# Designing an antibody against serine O-acetyltransferase

The target is serine O-acetyltransferase from Erysipelotrichales, possibly a single domain of it: MNDLFRQDYEKFSKRKFSIIPCVLRIIKNYELRFLFILRKNQSSNSNIYNTILNHYMNRYGIEINSKKIGGGLQLIHPWGITVNTNAILGINVTLFKGCTIGVIETGKKQGNPNIGDNVTIYANATVCGNIKIGNNSVIASNSFVNFDVPDNSIVIGNPGKIYKKTEGE

The starting antibody Fv, with heavy and light chains each numbered sequentially: VH: EVQLQQSGPELVKPGASVKMSCKASGYTFTDYNMHWVKQKPGQGLEWIGYIDPFFDEIKYNEKFKGKATLTSDKSSSTAYMELSSLTSEDSAVYYCARGDALEYWGQGTLVTVSA VL: DIVMTQSPATLSVTPGDRVSLSCRASQSIFRNVHWYRQKSHESPRLLIKYVTQSVSGIPSRFSGSGSGSDFTLSINSVEPEDVGVYYCQNNENGTLTFGSGTKLEIK

Predicted complex (target, then binder):
Amino acid sequence: MNDLFRQDYEKFSKRKFSIIPCVLRIIKNYELRFLFILRKNQSSNSNIYNTILNHYMNRYGIEINSKKIGGGLQLIHPWGITVNTNAILGINVTLFKGCTIGVIETGKKQGNPNIGDNVTIYANATVCGNIKIGNNSVIASNSFVNFDVPDNSIVIGNPGKIYKKTEGE
Amino acid sequence: EVQLQQSGPELVKPGASVKMSCKASGYTFTDYNMHWVKQKPGQGLEWIGYIDPFFDEIKYNEKFKGKATLTSDKSSSTAYMELSSLTSEDSAVYYCARGDALEYWGQGTLVTVSA
Amino acid sequence: DIVMTQSPATLSVTPGDRVSLSCRASQSIFRNVHWYRQKSHESPRLLIKYVTQSVSGIPSRFSGSGSGSDFTLSINSVEPEDVGVYYCQNNENGTLTFGSGTKLEIK
């Protein structure tokens, strides 16, 4: 089993990796099946895994094909999640339904986001452009972010506004 | 406690083959990939390949395709590597290592190819 | 294959010094960089995985940083037992390559 997928599994199951329970959960849980194929594609130069990933992206309505995603990726109700192929995600990132990590094609912020470690992006939030989202930060539901976010921050609103993360959030 | 115990040193003639072992203990053998690494005397490290012992999935460094053959035996929690058509360039210490970040290493198997 | 270039080849230090070991990749790598120490006549030992992640049983004086093609292993306060050869390794796309090593010596 791929090390990155084991990290995803442990985040999903909240248990230490063990192959038999893992296989059973892959069969039962489509989020985990998607992550399994994503990580196989990430660790392979084979067109076969890319074709399988494309099939699952279309079947589940999940658009994630970046090879630059750290371990412990967690997908929550992942319908409509879109992650640009060139986006960068750190470890233990959590993505909720309908969120977008997107490219800006022209202008001052041209490029793709770099998402730090332990970041949570809530439902229908948009993070776009050549920006950095700092570690341990939270992007609230429906927020729009096209600017750099410091570590340990919360962003709320459209347009987004930065707040300092309080203890226990 | 995770341990990888490798088979003892081998002195072999050019053109022969050698099969070495890596016995795993302290964890479930099929949960992790097993990698193999070559180190010639006084030199750096060179990756040979890995085996996933649950799926029997194998990946080789292209340099070692045809030279190395990786297998495993789930019932004995043992990974094996066979080196074929030995030459003096194959004289090295060979390590097994567990996991894709090579978290735990065996003690190494010295292979000496001598006419 | 991605070439990992380590510098310096040899580093002589005094106990208590802060040191940094450099590893440069021939192309951009995403977090698939790991650091090992090999003491004389021993197997390599993992120090840092995935650029920055700590490893159980490894002293906290070891830390890692970097991104893109430039990666660093830092030792905050070198101790005499830190003598050895340090290797970086990448496992990008499931293919593993090692740097040539940095030998750390105590003056």
């Amino acid at each position: 089993m791929n090390d990155l997928f084991r990290q995803d599994y442990e985040k999903f199951s909240k248990r230490k990796f063990s192959i038999i329970p893992c296989v059973l959960r892959i069969i039962k849980n489509y989020e985990l099946r998607f992550l399994f194929i994503l990580r196989k594609n990430q660790s392979s130069n084979s067109n076969i895994y890319n074709t399988i990933l494309n099939h699952y992206m279309n079947r589940y309505g999940i658009e994630i094909n970046s090879k630059k995603i750290g371990g412990g990726l967690q997908l929550i109700h992942p319908w409509g999640i879109t992650v640009n192929t060139n986006a960068i995600l750190g470890i233990n990132v959590t993505l909720f339904k309908g969120c977008t990590i997107g490219v800006i094609e022209t202008g001052k912020k041209q490029g793709n986001p770099n998402i730090g470690d332990n970041v949570t992006i809530y439902a229908n939030a948009t993070v776009c452009g050549n920006i950095k989202i700092g570690n341990n930060s939270v992007i609230a539901s429906n927020s729009f972010v096209n600017f750099d976010v410091p570590d340990n921050s919360i962003v709320i609103g459209n347009p987004g506004k930065i707040y300092k993360k309080t203890e226990g959030e | 406690e995770v341990q990888l115990q490798q088979s003892g040193p081998e002195l072999v003639k050019p053109g022969a083959s050698v099969k070495m072992s890596c016995k795993a203990s302290g964890y479930t053998f099929t949960d992790y990939n097993m990698h193999w690494v070559k180190q010639k005397p006084g030199q750096g490290l060179e990756w040979i390949g890995y085996i996933d012992p649950f799926f029997d999935e194998i990946k080789y460094n292209e340099k070692f395709k045809g030279k190395a053959t990786l297998t495993s035996d789930k019932s004995s929690s043992t990974a094996y590597m066979e080196l074929s058509s030995l030459t003096s360039e194959d004289s090295a210490v060979y390590y097994c290592a567990r996991g894709d970040a090579l978290e735990y290493w065996g003690q190494g198997t010295l292979v000496t190819v001598s006419a | 294959d991605i070439v990992m270039t380590q510098s310096p080849a040899t580093l002589s230090v005094t106990p208590g010094d802060r040191v940094s070991l450099s590893c440069r990749a021939s192309q951009s790598i995403f977090r698939n960089v790991h650091w090992y120490r090999q003491k004389s006549h021993e197997s390599p030992r993992l120090l840092i995985k995935y650029v920055t992640q700590s490893v159980s049983g490894i002293p906290s004086r070891f830390s890692g940083s970097g991104s893109g093609s430039d990666f660093t292993l830092s030792i905050n306060s070198v101790e005499p037992e830190d003598v050895g050869v340090y290797y970086c390794q990448n496992n990008e796309n499931g293919t593993l390559t090692f740097g040539s090593g940095t030998k750390l010596e105590i003056k």

Every structure and binding effect here is a computer prediction, not a measurement.

## Round 1: heavy A101R

Heavy A101R, in CDR-H3, weakens predicted binding. The original alanine hydrogen-bonds through its backbone to target D3, in a helix near the N-terminus. Arginine might seem a natural partner for that aspartate, but the model cannot place this variant reliably, so the starting design remains the parent sequence.

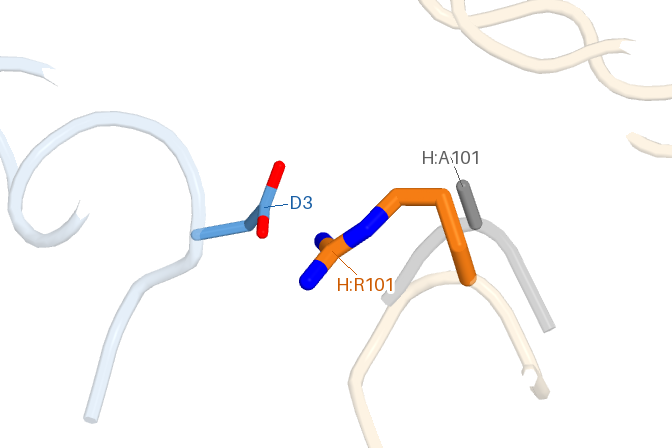
Heavy A101R beside target D3, with the old side chain in gray, the new one in orange and the target in blue. These views use one predicted model apiece and draw its polar contacts as dashes; some don't hold up in repeat predictions, and the text doesn't count them.

## Round 2: heavy A101Q

With heavy A101Q, predicted binding is about the same. Glutamine rests against target D3 in place of alanine's backbone hydrogen bond, and light Y50 gains a bond to D3. Meanwhile, heavy D100 loses its own backbone bond to D3, heavy N33 lets go of target M1, and heavy F54 leaves target V23. The gains and losses may cancel, and the swap is not kept.

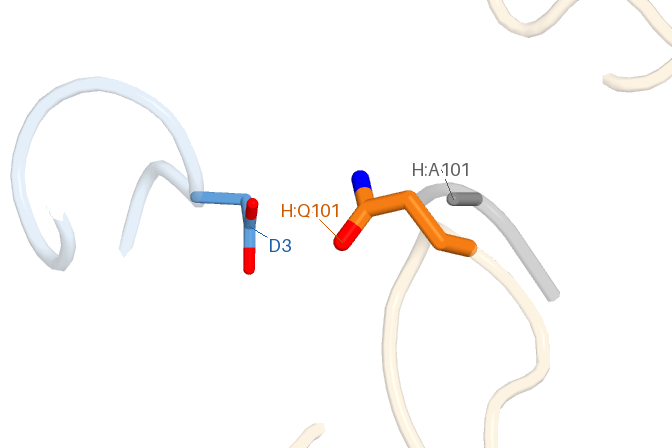
Heavy A101Q with target D3.

## Round 3: heavy D100T

Heavy D100T comes out far behind in the prediction. This CDR-H3 aspartate nestles against target D3, hydrogen-bonding through its own backbone and reaching the backbone of D3 with its side chain. Threonine removes a close pairing of negative charges, yet leaves the model unsure how the proteins meet. Aspartate's hydrogen bonding seems to be worth more than the repulsion costs.

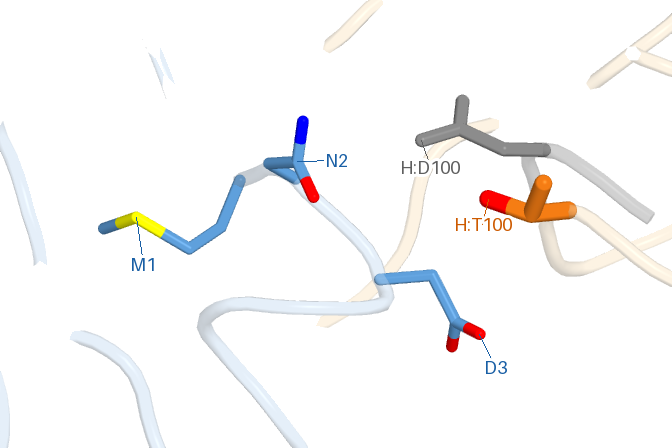
Heavy D100T near target M1, N2 and D3.

## Round 4: light N91T

Light N91T makes the antibody more likely to bind, by the model. Neither asparagine nor threonine keeps a steady hold on the target from this CDR-L3 position, so contacts don't explain the gain, though an effect on loop shape is possible. The swap joins the parent sequence.

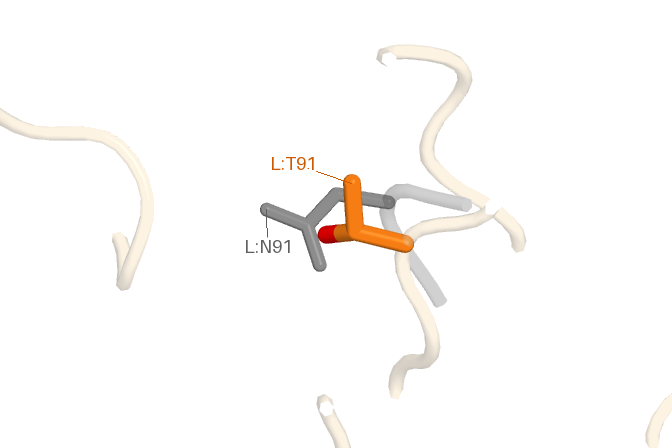
Light N91T, with no target residue close enough to show.

## Round 5: light Y50R

Predicted binding is much weaker with light Y50R. The CDR-L2 tyrosine lies against target L4, a hydrophobic side chain on the same helix as D3. Arginine yields no dependable model of the complex. A flexible, charged side chain is probably a poor substitute for an aromatic ring against leucine, so tyrosine stays.

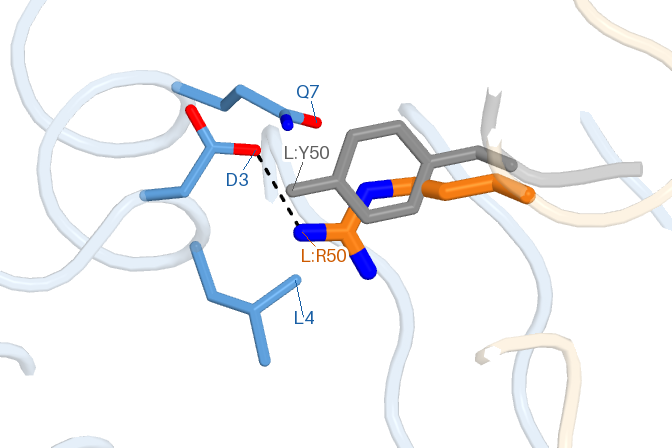
Light Y50R near target D3, L4 and Q7.

## Round 6: heavy D31F

Heavy D31F falls behind the parent sequence in the prediction. In CDR-H1, aspartate touches target F17 and hydrogen-bonds to the backbone of target I19, while its own backbone bonds to target R6. Phenylalanine instead sits against target M1, I19 and V23, with a backbone-to-backbone bond to M1.

The neighbors rearrange too. Heavy D52 trades its bond to M1 for a salt bridge with target K40, light Y50 meets target D3, and heavy F54 and F55 lose I19 and M1, respectively. The new ring appears to take over hydrophobic surface that the antibody already covered, while sacrificing aspartate's polar anchor.

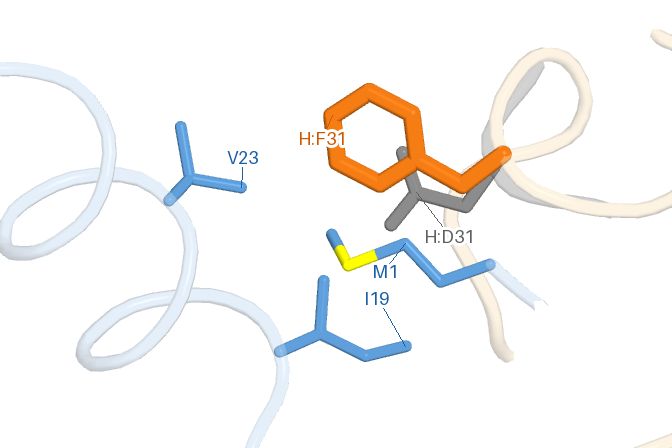
Heavy D31F with target M1, I19 and V23, the old binder laid onto the new pose.

## Round 7: heavy N33D

By the model, heavy N33D is far less likely to bind. The CDR-H1 asparagine hydrogen-bonds to the backbone of target M1, and with aspartate the docking becomes uncertain. Although similar in shape, aspartate cannot donate a side-chain hydrogen bond, and it adds negative charge where heavy D52 already contacts M1. Either could account for the loss.

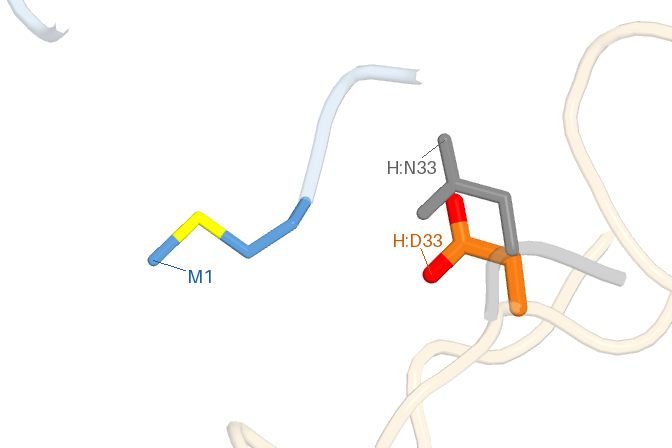
Heavy N33D beside target M1.

## Round 8: heavy Y32W

Swapping in heavy Y32W leaves predicted binding essentially unchanged. The CDR-H1 tyrosine both leans on target R6 and hydrogen-bonds to it, whereas tryptophan only leans on it. An aromatic face against the arginine may be what matters most here. The parent sequence keeps tyrosine.

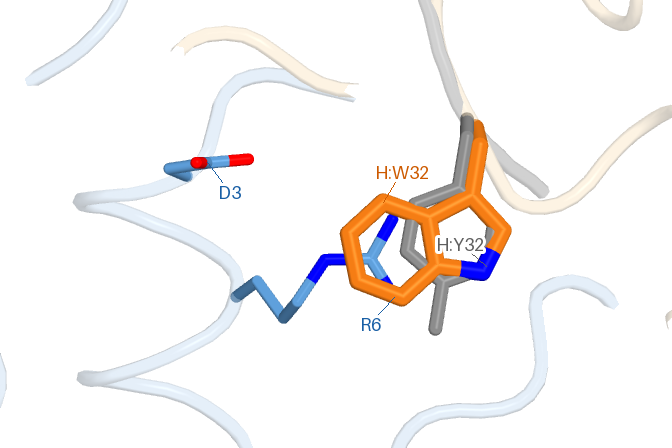
Heavy Y32W near target D3 and R6.

## Round 9: heavy D100K

Heavy D100K makes predicted binding much weaker. On paper, lysine turns the repulsion with target D3 into an attraction, but no convincing arrangement of the complex emerges. As with threonine, the likely problem is losing a short carboxylate that can accept a hydrogen bond from the target's backbone.

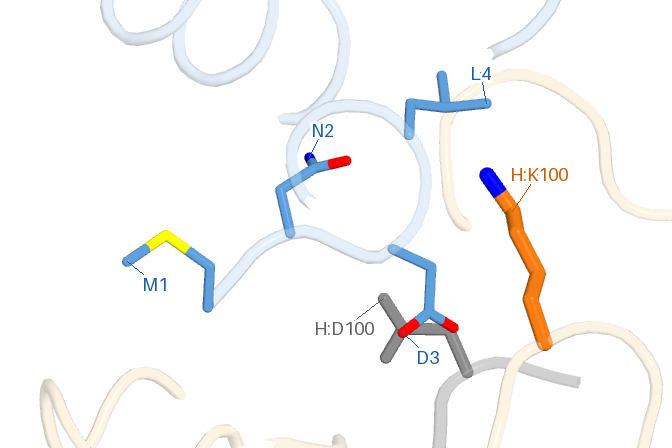
Heavy D100K near target M1, N2, D3 and L4.

## Round 10: heavy A101S

Heavy A101S comes out ahead in the prediction. Serine keeps alanine's backbone hydrogen bond to target D3 and adds no new contact, so the source of the gain is unclear. Since glutamine was neutral and arginine unfavorable, a small polar residue may fit this part of CDR-H3 best. Serine is carried forward alongside light N91T.

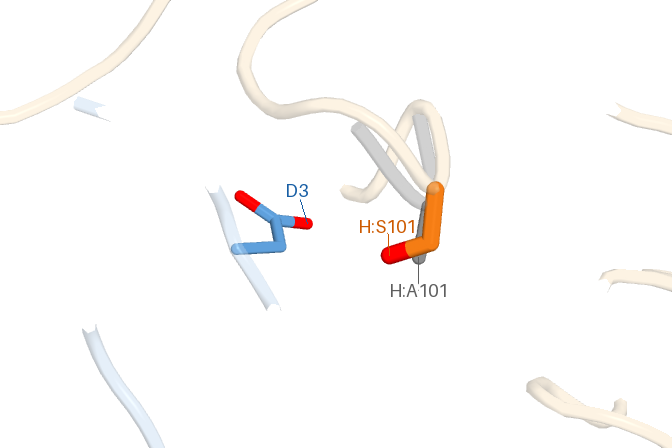
Heavy A101S with target D3.

## Round 11: light G94D

With light G94D, the antibody is less likely to bind, by the model. The CDR-L3 glycine forms a backbone-to-backbone hydrogen bond with target S43, which aspartate merely grazes. Light N93 also loses its bond to target N45. Farther away, heavy N33 and F54 release target M1 and V23, although heavy D31 picks up target S18. Glycine's flexibility may help the loop lie close to the target, and it stays.

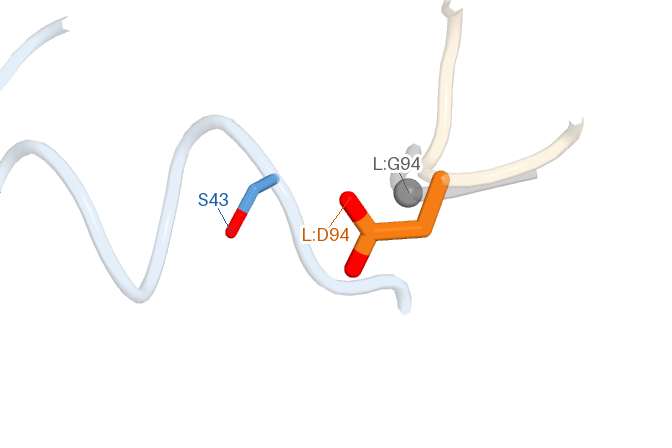
Light G94D beside target S43.

## Round 12: light R31L

The prediction puts light R31L far behind. The CDR-L1 arginine forms a salt bridge with D117 in a target loop, while leucine only brushes target G70 and I91. Heavy S101 also loses its backbone bond to target D3, and light Y50 gains a bond there. Leucine has neither arginine's reach nor its charge, which suggests the salt bridge is an important anchor.

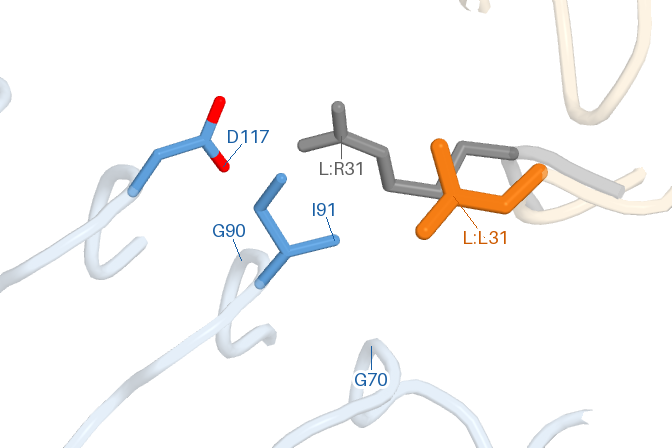
Light R31L near target G70, G90, I91 and D117.

## Round 13: light N93R

Predicted binding becomes far weaker with light N93R. The CDR-L3 asparagine sits against target N45 and hydrogen-bonds to both N45 and target K67. Arginine makes only glancing contact with target Q42, S43 and N45, and light G94 loses its backbone bond to S43. A compact, neutral amide seems to suit these polar loops better than a long side chain that brings positive charge near a lysine.

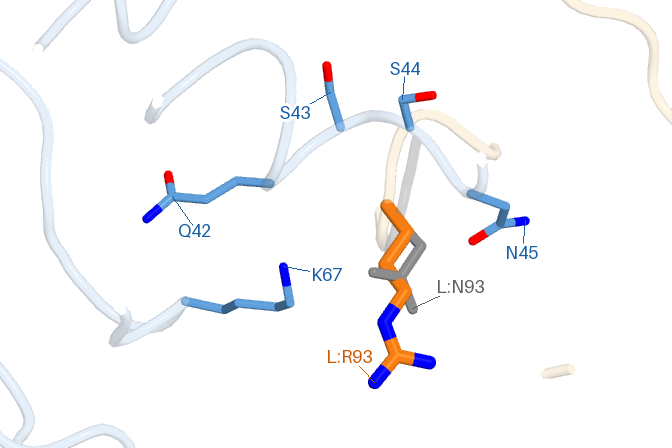
Light N93R among target Q42, S43, S44, N45 and K67.

## Round 14: heavy E57D

Heavy E57D finishes level with the parent sequence in the prediction. Both acids form a salt bridge from CDR-H2 to K40 on a target helix, perhaps because lysine is flexible enough to meet the shorter side chain. With nothing gained, glutamate stays.

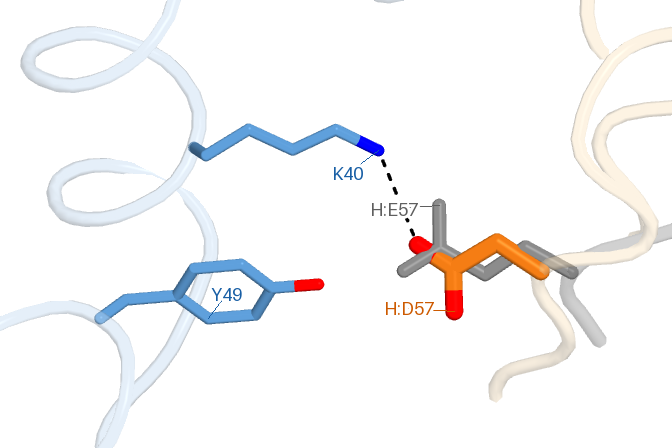
Heavy E57D near target K40 and Y49.

## Round 15: heavy D100Y

Heavy D100Y is much less likely to bind, according to the model. Tyrosine spreads across target M1, D3 and R6 but gives up aspartate's hydrogen bonds to D3. Heavy N33 and D52 both lose the backbone of M1, and heavy F54 loses target V23. New bonds from heavy D31 to target S18 and from light Y50 to D3 evidently do not compensate. Threonine, lysine and tyrosine all fall well short, pointing to a specific need for aspartate's geometry.

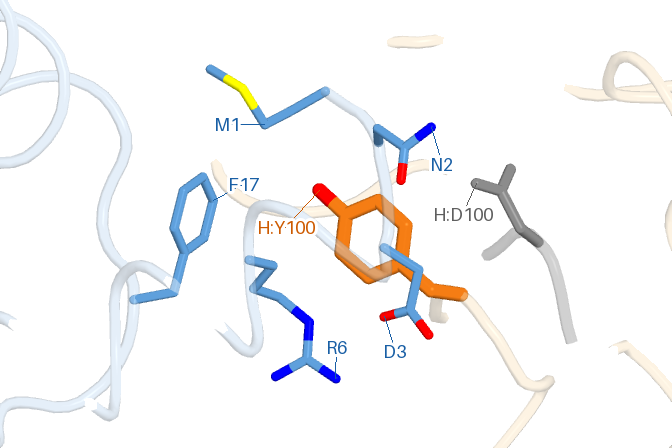
Heavy D100Y among target M1, N2, D3, R6 and F17.

## Round 16: light N32L

With light N32L, predicted binding is much stronger. The CDR-L1 asparagine scarcely reaches target L4, whereas leucine settles against it. Light Y50 also gains a hydrogen bond to target Q7, while light G94 loses its backbone bond to target S43. Replacing a polar amide with a hydrophobic partner for L4 is the likely source of the gain, and the swap is kept.

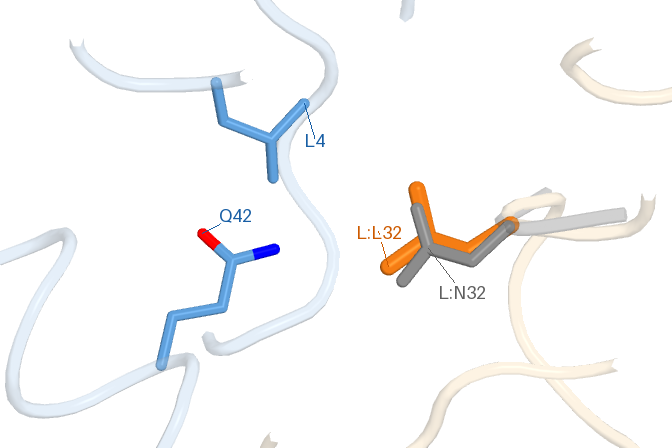
Light N32L near target L4 and Q42.

## What this target wants

The best design combines heavy A101S with light N32L/N91T. It comes out far ahead of the start in the prediction, and the model is confident about its interface.

Final sequence: VH: EVQLQQSGPELVKPGASVKMSCKASGYTFTDYNMHWVKQKPGQGLEWIGYIDPFFDEIKYNEKFKGKATLTSDKSSSTAYMELSSLTSEDSAVYYCARGDSLEYWGQGTLVTVSA VL: DIVMTQSPATLSVTPGDRVSLSCRASQSIFRLVHWYRQKSHESPRLLIKYVTQSVSGIPSRFSGSGSGSDFTLSINSVEPEDVGVYYCQNTENGTLTFGSGTKLEIK

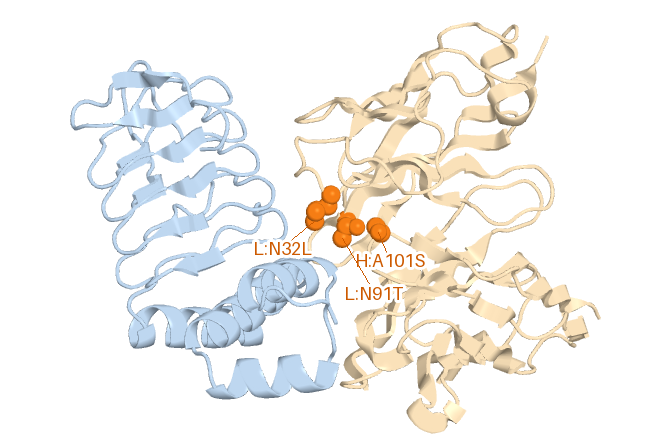
The final complex, with the target in pale blue, the antibody in pale orange and the changed side chains as orange spheres.

The predictions favor a precise polar grip on the target's N-terminal end. That means aspartate at heavy 100 against target D3, heavy N33 and D52 on the backbone of target M1, and heavy D31 on the backbone of target I19. Serine is preferred at heavy 101 and threonine at light 91, though contacts explain neither preference.

Hydrophobic contact is favored at target L4, supplied by light L32 and Y50, and either tyrosine or tryptophan serves at heavy 32 against target R6. Heavy F54 and F55 and light F30 also cover hydrophobic patches, around target I20, F36 and I88 respectively, but were never varied.

Elsewhere, the model favors arginine at light 31 for target D117, either acid at heavy 57 for target K40, asparagine at light 93 for target N45 and K67, and glycine at light 94. It disfavors trading polar anchors for hydrophobic bulk, putting an acid at heavy 33, and placing long, positive side chains near target D3 simply because the charges look complementary.